# Nanobody variants against a cold shock domain-containing protein

The target was a cold shock domain-containing protein from the Terrabacteria group.

Target sequence: MERGVVKWFDGRMGYGFVVDAQGRDVFLHRRVLRRAGRRRLDPGEIVEYEAEVTPRGIKITQLVVRAREPLE

Starting nanobody, numbered sequentially: QVQLQESGGGLVQAGGSLRLSCAASGQTSSINGMGWFRQAPGKEREFVALINLDGGKTYYADSVQGRFTISRDNAETTVYLQMNSLKPEDTAVYYCAAVDGNDDDGDGFPQYWGQGTQVTVSS

Folding the sequences together gives this model.
């Protein structure tokens, strides 16, 4: 699994982004988040994930939420 | 069901401005987000800006923050991208995208996409 930091997640739209180690935005859909046992994510949370590269970008296919690092 | 039509692309000098428009038509009642992605030759498509149509909250890629502004026209399902202080690295095809708030069965990306409009920034 790769590691990333939550950039933002909009619960009304059900989409957000995680930033990978190279600074790339990786797409997160609420369906994947729900399968990980979460309804929302806050900016700065640390996640581990599997992703797929597609013609429309990089999307998260599996997510695990780990301990939060302080970003306040 | 939803069609997106971009306009406003073109050629501009570095430091210049362009305004992109995207009009949505068809069955737009469940669309709760619209925005822009871009793709340069040989690169992956990347996020640029998104607006939540329910409350108007906006989100931007770090590379465009402070230079680009997304906005909407509530009377028509239309969004705009005002692009200021353009740089050669902003050169790309810009795609409009729309989020269907009721669709959890898609492939995890915005469900609707336009055909794209070319933006070219010369130095």
């Amino acid at each position: 699994m790769e590691r990333g930091v939550v950039k933002w997640f909009d619960g009304r739209m059900g989409y957000g982004f995680v930033v990978d180690a190279q600074g790339r935005d990786v797409f997160l859909h609420r369906r994947v988040l729900r399968r990980a046992g979460r309804r929302r994510l806050d900016p700065g949370e640390i996640v581990e994930y599997e992703a797929e590269v597609t013609p429309r970008g990089i999307k998260i296919t599996q997510l695990v939420v780990r301990a939060r690092e302080p970003l306040e | 069901q939803v069609q997106l039509q971009e306009s406003g692309g073109g050629l501009v000098q570095a430091g210049g401005s362009l305004r992109l428009s995207c009009a949505a038509s068809g069955q737009t009642s469940s669309i709760n987000g619209m925005g822009w992605f871009r793709q340069a030759p040989g690169k992956e498509r990347e996020f640029v800006a998104l607006i939540n149509l329910d409350g108007g909250k906006t989100y931007y890629a770090d590379s465009v923050q402070g230079r680009f502004t997304i906005s909407r026209d509530n009377a028509e399902t239309t969004v705009y991208l005002q692009m200021n202080s353009l740089k050669p690295e902003d050169t790309a095809v810009y795609y409009c995208a729309a989020v269907d708030g009721n669709d959890d069965d898609g492939d995890g990306f915005p469900q609707y996409w336009g055909q794209g409009t070319q933006v070219t920034v010369s130095s």

Nothing was tested at the bench; all structures and binding effects were model predictions.

## Asp103Gln and Gly106Gln

My read on Asp103Gln with Gly106Gln was probably no real difference in predicted affinity. In the binder's CDR3, position 103 gave up a marginal touch on target His29. Position 106 lost its backbone hydrogen bond to target Arg31, but binder Asp105 formed one, perhaps compensating. The starting design remained the reference.

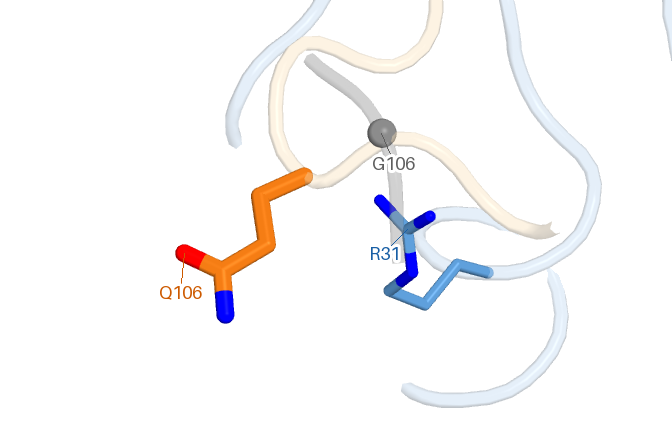
Gly106Gln near target Arg31, with the old side chain gray, the new one orange and target residues blue. Here and below, any dashes link polar atoms that lie close in one sampled model; the text counts only contacts that most of the models share.

## Gly33Ser and Asn52Arg

Against the reference, Gly33Ser with Asn52Arg was predicted to bind better. In CDR1, Ser33 packed against target Met13 and hydrogen-bonded to target Tyr15, where glycine had only grazed the methionine. In CDR2, Arg52 replaced a hydrogen bond to target Asp10 with a salt bridge and lay against target Arg12 and Met13, despite Arg12's like charge. Either swap could have helped, and this variant became the reference.

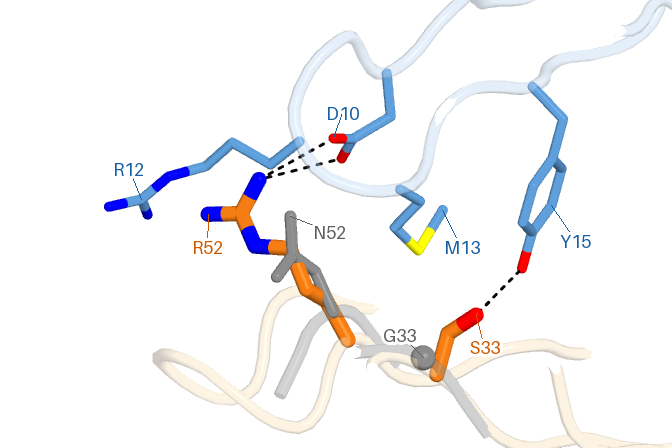
Asn52Arg and Gly33Ser with target Asp10, Arg12, Met13 and Tyr15.

## Asp103Ser and Asp107Thr

The thing to know about Asp103Ser with Asp107Thr was that it weakened the modelled interaction. Both CDR3 aspartates had only skimmed the target. Ser103 made no lasting contact, while Thr107 gained a backbone hydrogen bond to target Lys59. The contacts did not explain the loss, though removing two acids near a basic surface may have mattered.

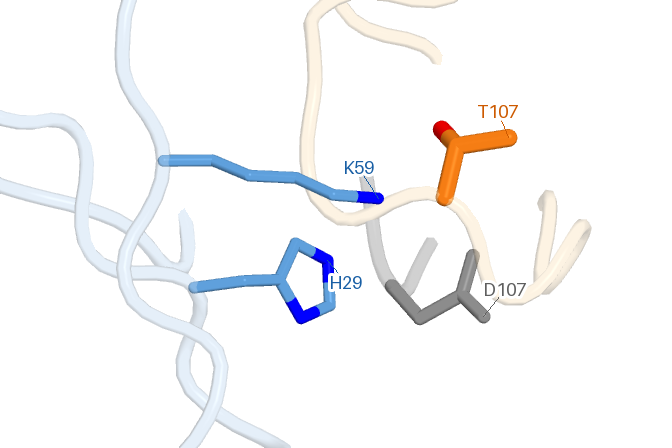
Asp107Thr with target His29 and Lys59.

## Asn32Asp and Tyr59Phe

The Asn32Asp, Tyr59Phe form was predicted to grip far less tightly. Asn32 in CDR1 had hydrogen-bonded to the backbone of target Arg12 and Met13; aspartate, lacking the amide donor, hardly reached them. In CDR2, Phe59 still packed on target Trp8 and Met13 but had no hydroxyl for target Asp10. The two losses could not be separated.

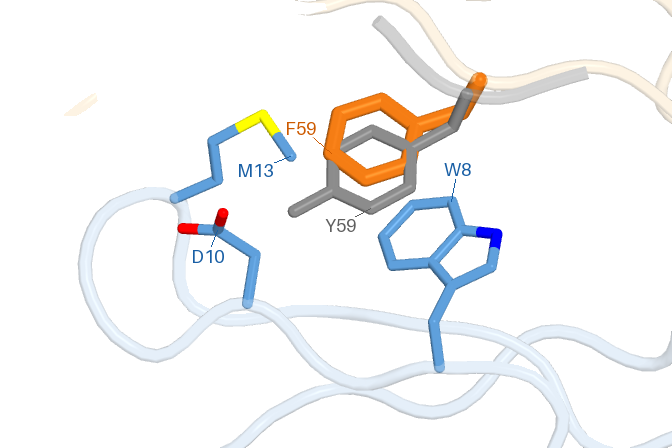
Tyr59Phe with target Trp8, Asp10 and Met13.

## Asn32Thr

Changing Asn32 to threonine alone made the computed hold much looser. The hydrogen bonds to the backbone of target Arg12 and Met13 vanished, and new salt bridges from binder Asp107 to target Arg56 and Lys59 did not compensate. The site appeared to need asparagine's reach and amide group.

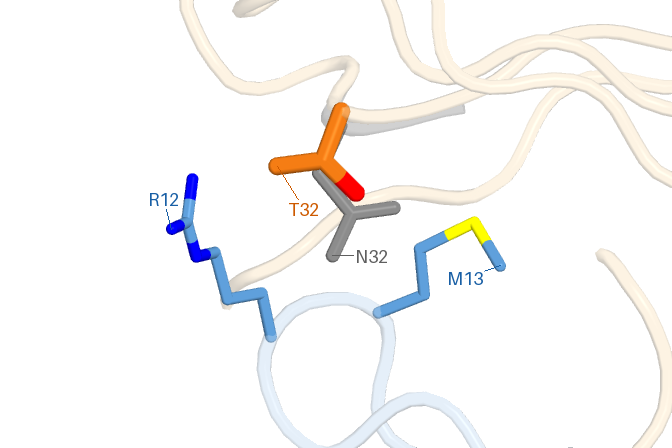
Asn32Thr with target Arg12 and Met13.

## Arg52Glu and Tyr59Ala

When it came to Arg52Glu with Tyr59Ala, predicted binding got worse. Glu52 formed a salt bridge with target Arg12, but the bridge to target Asp10 disappeared, as did binder Asp54's bridge to that arginine. Ala59 retained only its contact with target Trp8. Both swaps abandoned target Asp10, a plausible cause.

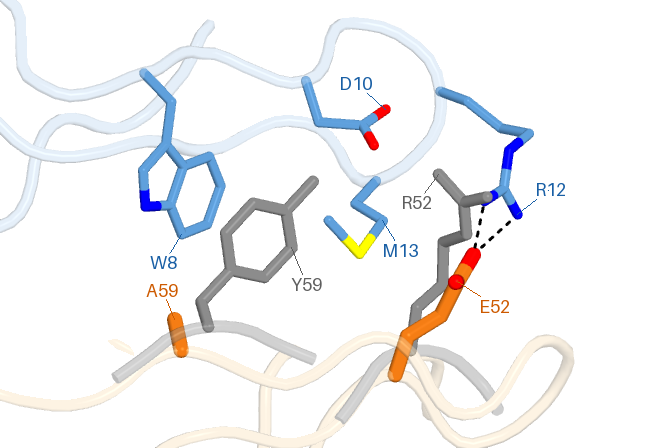
Arg52Glu and Tyr59Ala with target Trp8, Asp10, Arg12 and Met13.

## Ser33Tyr and Asp104Phe

I read Ser33Tyr with Asp104Phe as a large loss in predicted affinity. The binder could not be placed reliably, so its new contacts were unknown. Ser33 had sat against target Met13 and Tyr15, where a large ring may not fit, while Asp104 in CDR3 had only brushed target Arg31.

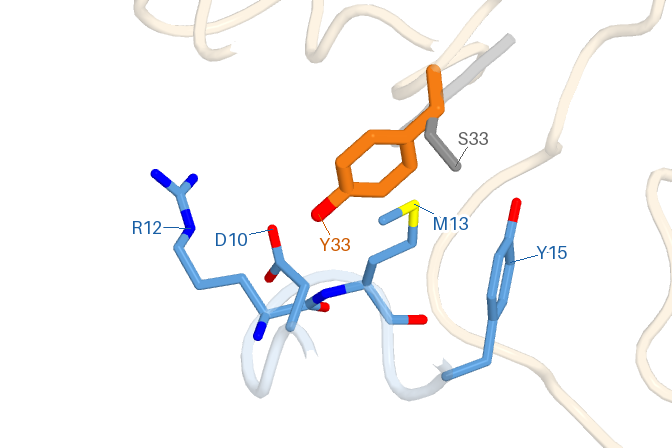
Ser33Tyr with target Asp10, Arg12, Met13 and Tyr15.

## Tyr59Trp and Asp105Pro

Compared with the reference, Tyr59Trp with Asp105Pro was predicted to bind worse. Trp59 preserved tyrosine's packing but not its hydrogen bond to target Asp10. Pro105 traded a faint touch on target Arg31 for packing on target His29, while binder Phe109 left target Arg56, Gly57 and Ile58. Proline may have reshaped CDR3, so either swap could have been responsible.

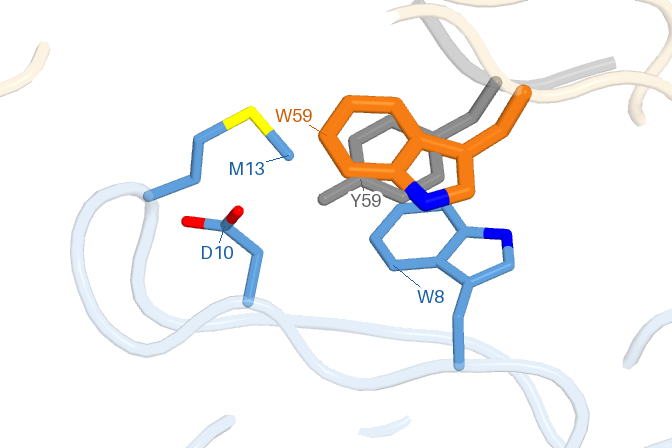
Tyr59Trp with target Trp8, Asp10 and Met13.

## Asn32Thr and Tyr59Glu

Asn32Thr with Tyr59Glu greatly weakened the modelled interaction. Thr32 again missed the hydrogen bonds to the target backbone. Glu59 kept contact with target Trp8 but lost target Asp10 and Met13. An acid seemed a poor neighbor for that aspartate, although Asn32Thr had caused a large drop by itself.

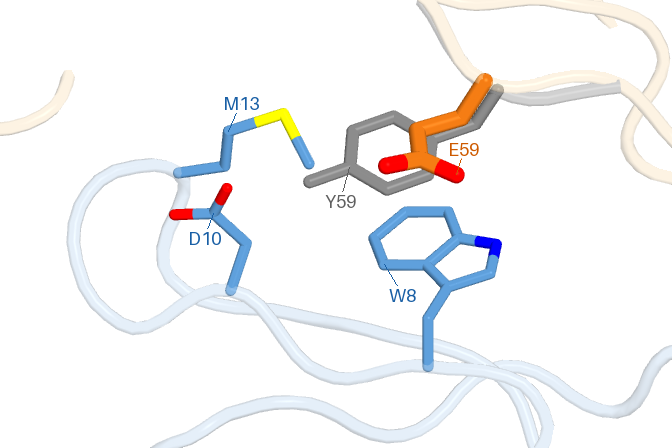
Tyr59Glu with target Trp8, Asp10 and Met13.

## Asn32Asp and Arg52Asn

The Asn32Asp, Arg52Asn binder was expected to grip far less tightly. No trustworthy arrangement of the complex emerged. The swaps removed the amide that bonded to the target backbone and the charge that paired with target Asp10, possibly releasing two anchors on the same region.

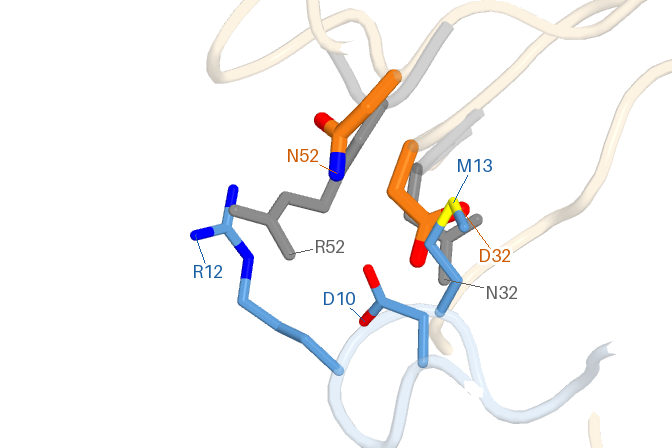
Arg52Asn and Asn32Asp with target Asp10, Arg12 and Met13.

## Pro110Phe

Changing Pro110 to phenylalanine made the computed hold tighter. In CDR3, proline had packed only on target Phe27, whereas the new ring reached target Tyr15 as well. Broader coverage of these aromatic strand residues apparently outweighed lost contacts, including those of binder Phe109 with target Ile58 and Lys59. This variant became the reference.

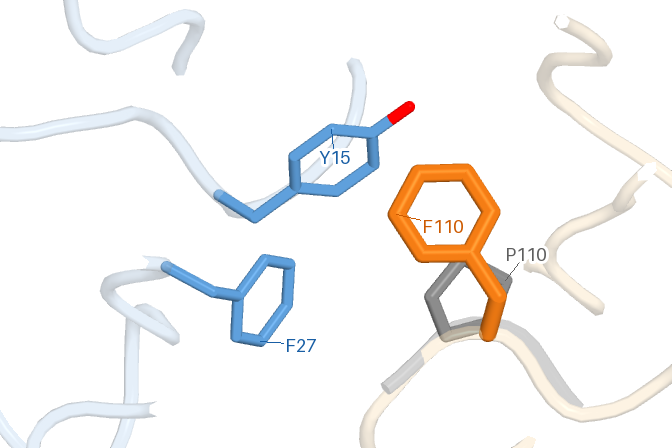
Pro110Phe with target Tyr15 and Phe27.

## Arg52Asn

With Arg52Asn alone, predicted binding got much worse. Asparagine still touched target Met13 but lost the salt bridge to target Asp10 and the packing on target Arg12. This reversion showed that arginine mattered in its own right, probably through both length and charge.

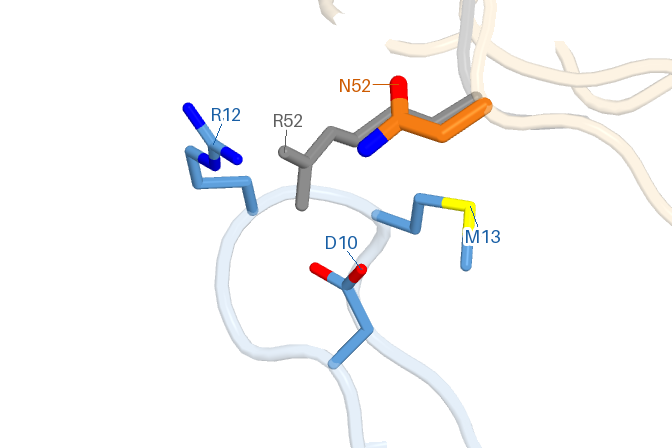
Arg52Asn with target Asp10, Arg12 and Met13.

## Ser33Val and Phe110Leu

My read on Ser33Val with Phe110Leu was a steep fall in predicted affinity. Val33 kept packing on target Met13 but could not hydrogen-bond to target Tyr15. Leu110 stayed on target Phe27 but also lost the tyrosine. The double loss suggested that target Tyr15 was important, without showing which swap cost more.

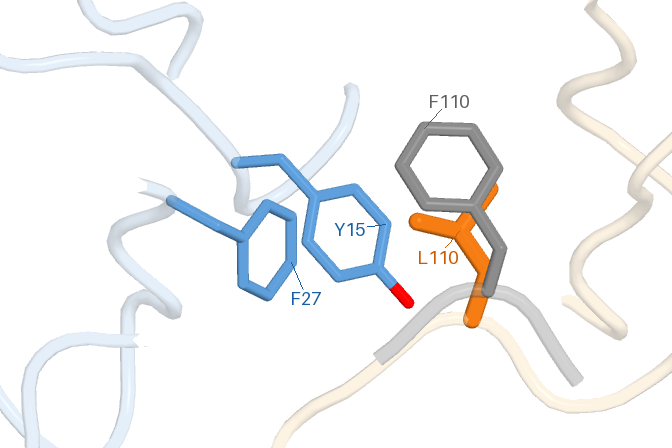
Phe110Leu with target Tyr15 and Phe27.

## Asp104Glu and Asp107Glu

Against the reference, Asp104Glu with Asp107Glu was about equivalent in predicted binding. Position 104 kept its backbone hydrogen bond to target Arg31, and position 107 moved its salt bridge from target Lys59 to target Arg35. This basic patch seemed to accept either length of acid. The reference was unchanged.

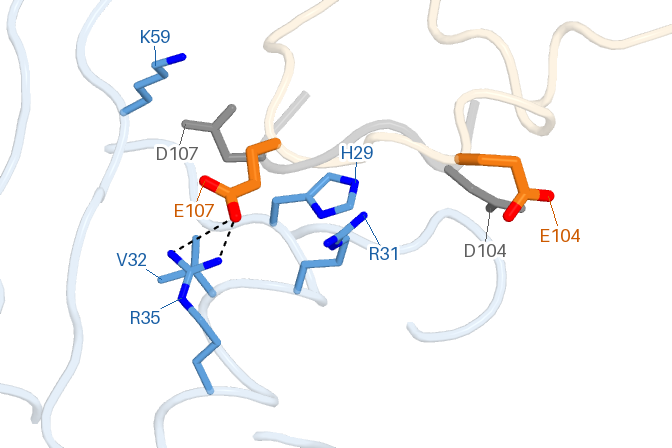
Asp107Glu and Asp104Glu with target His29, Arg31, Val32, Arg35 and Lys59.

## Asp54Ser and Val99Tyr

Asp54Ser with Val99Tyr strengthened the modelled interaction. In CDR2, Ser54 surrendered a salt bridge to target Arg12. In CDR3, Tyr99 kept valine's packing on target Tyr15 and added both packing and a hydrogen bond with target His29. That extra reach was a plausible source of the gain, but neither swap was made alone. Both entered the reference.

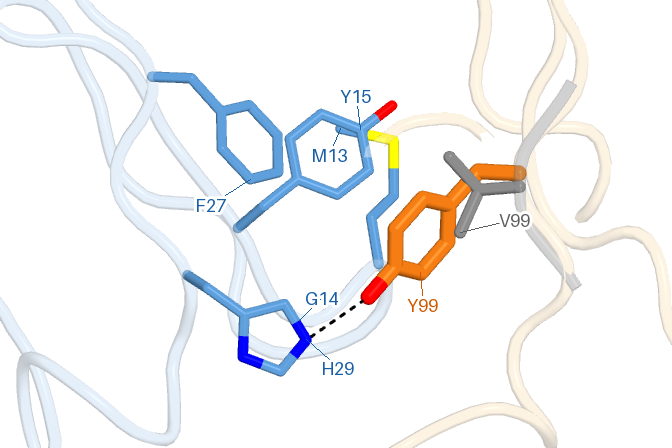
Val99Tyr with target Met13, Gly14, Tyr15, Phe27 and His29.

## Leu50Ser and Phe110Trp

The Leu50Ser, Phe110Trp form was predicted to grip less tightly. Leu50 in CDR2 had packed on target Trp8 and Tyr15; serine offered only a hydrogen bond to the latter. Trp110 touched the same two target rings as phenylalanine. Lost hydrophobic packing at position 50 was the more visible explanation, though tryptophan's bulk could have contributed.

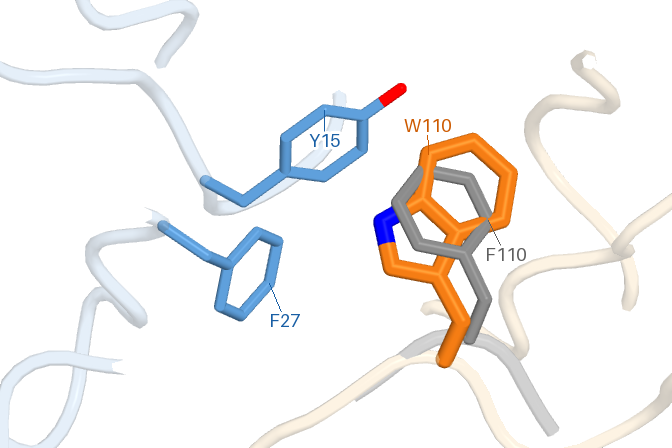
Phe110Trp with target Tyr15 and Phe27.

## Leu50Phe and Tyr59Trp

Changing Leu50 to phenylalanine and Tyr59 to tryptophan made the computed hold much looser. Despite its size, Phe50 lost target Trp8 and scarcely met target Tyr15. Trp59 stayed on target Trp8 and Met13 but lost target Asp10. Two enlarged side chains may have crowded each other.

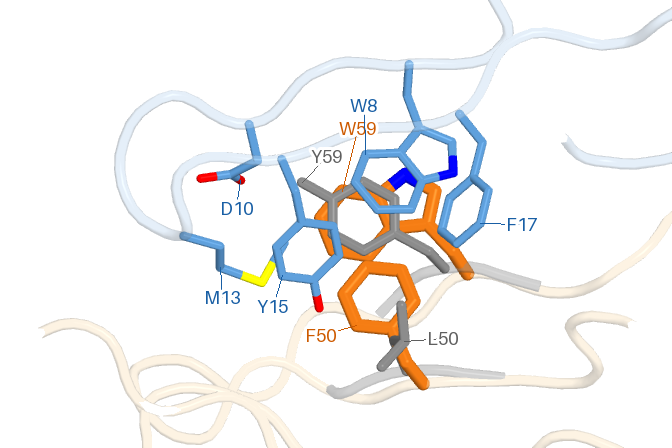
Tyr59Trp and Leu50Phe with target Trp8, Asp10, Met13, Tyr15 and Phe17.

## Tyr59Met and Gly108Ser

When it came to Tyr59Met with Gly108Ser, predicted binding got worse. Met59 packed on target Trp8 and Met13 but lost the hydrogen bond to target Asp10, which paired with binder Lys57 instead. In CDR3, position 108 stayed at the fringe of target Phe27 and His29. The missing hydroxyl was again a suspect, though losing glycine's flexibility may also have hurt.

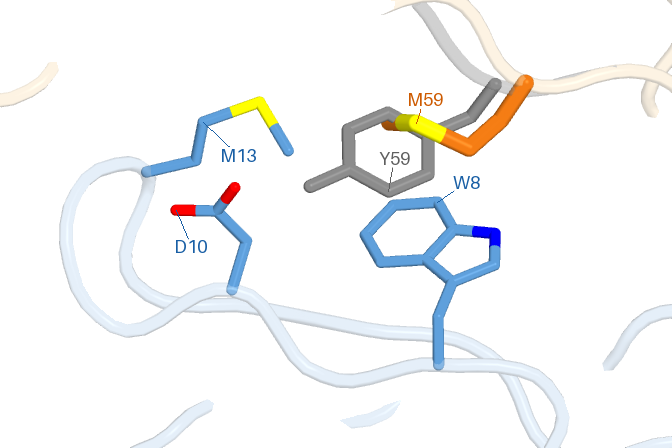
Tyr59Met with target Trp8, Asp10 and Met13.

## Tyr99Leu

I read Tyr99Leu as making probably no real difference to predicted affinity. Leucine stayed on target Tyr15 and exchanged the contacts with target His29 for packing on target Phe27. The hydrogen bond therefore looked dispensable when other packing replaced it. The reference kept Tyr99.

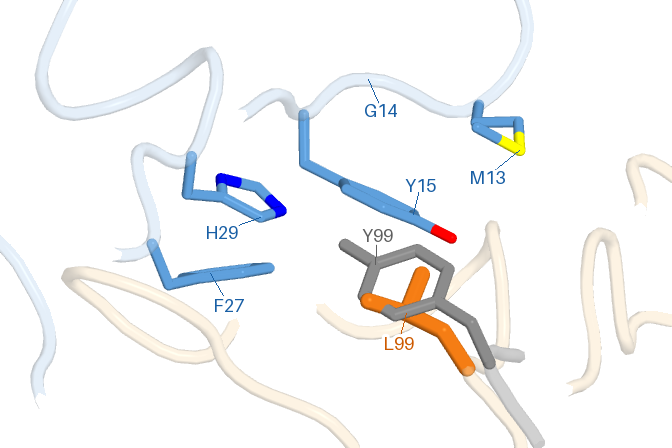
Tyr99Leu with target Met13, Gly14, Tyr15, Phe27 and His29.

## What the target wants from a binder

The best design carried Gly33Ser, Asn52Arg, Asp54Ser, Val99Tyr and Pro110Phe. It was predicted to bind far better than the start, with a confidently modelled interface.

Final sequence: QVQLQESGGGLVQAGGSLRLSCAASGQTSSINSMGWFRQAPGKEREFVALIRLSGGKTYYADSVQGRFTISRDNAETTVYLQMNSLKPEDTAVYYCAAYDGNDDDGDGFFQYWGQGTQVTVSS

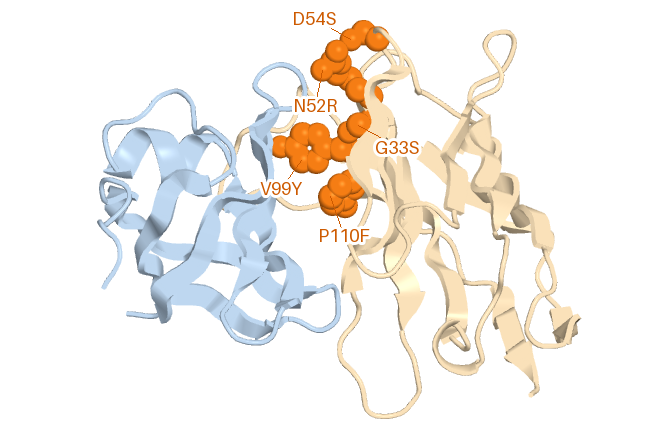
The final complex, with the target pale blue, the binder pale orange and side chains that differ from the start as orange spheres.

The predictions favored precise polar partners around target Asp10 to Met13. Binder Asn32 supplied an amide for the target backbone, and binder Arg52 a long positive side chain for the aspartate; single swaps supported both. Binder Tyr59 combined packing on target Trp8 with a hydroxyl for target Asp10. Every replacement lost that bond and fared worse, though always alongside another swap.

On the target's aromatic face, the predictions favored binder Phe110 across target Tyr15 and Phe27, with tyrosine or leucine at binder position 99. Less directly, they favored a small hydroxyl side chain at 33 and a medium-sized hydrophobic one at 50. Binder Phe109 and framework residues Phe37, Glu44, Arg45, Phe47, Asp62 and Trp113 also contacted the target but were never varied.

The acidic stretch of CDR3 tolerated some change, including glutamates at 104 and 107. The changes to avoid, on these predictions, were removing the polar anchors, giving up contact with target Tyr15, and adding bulk at binder positions 33, 50 or 59.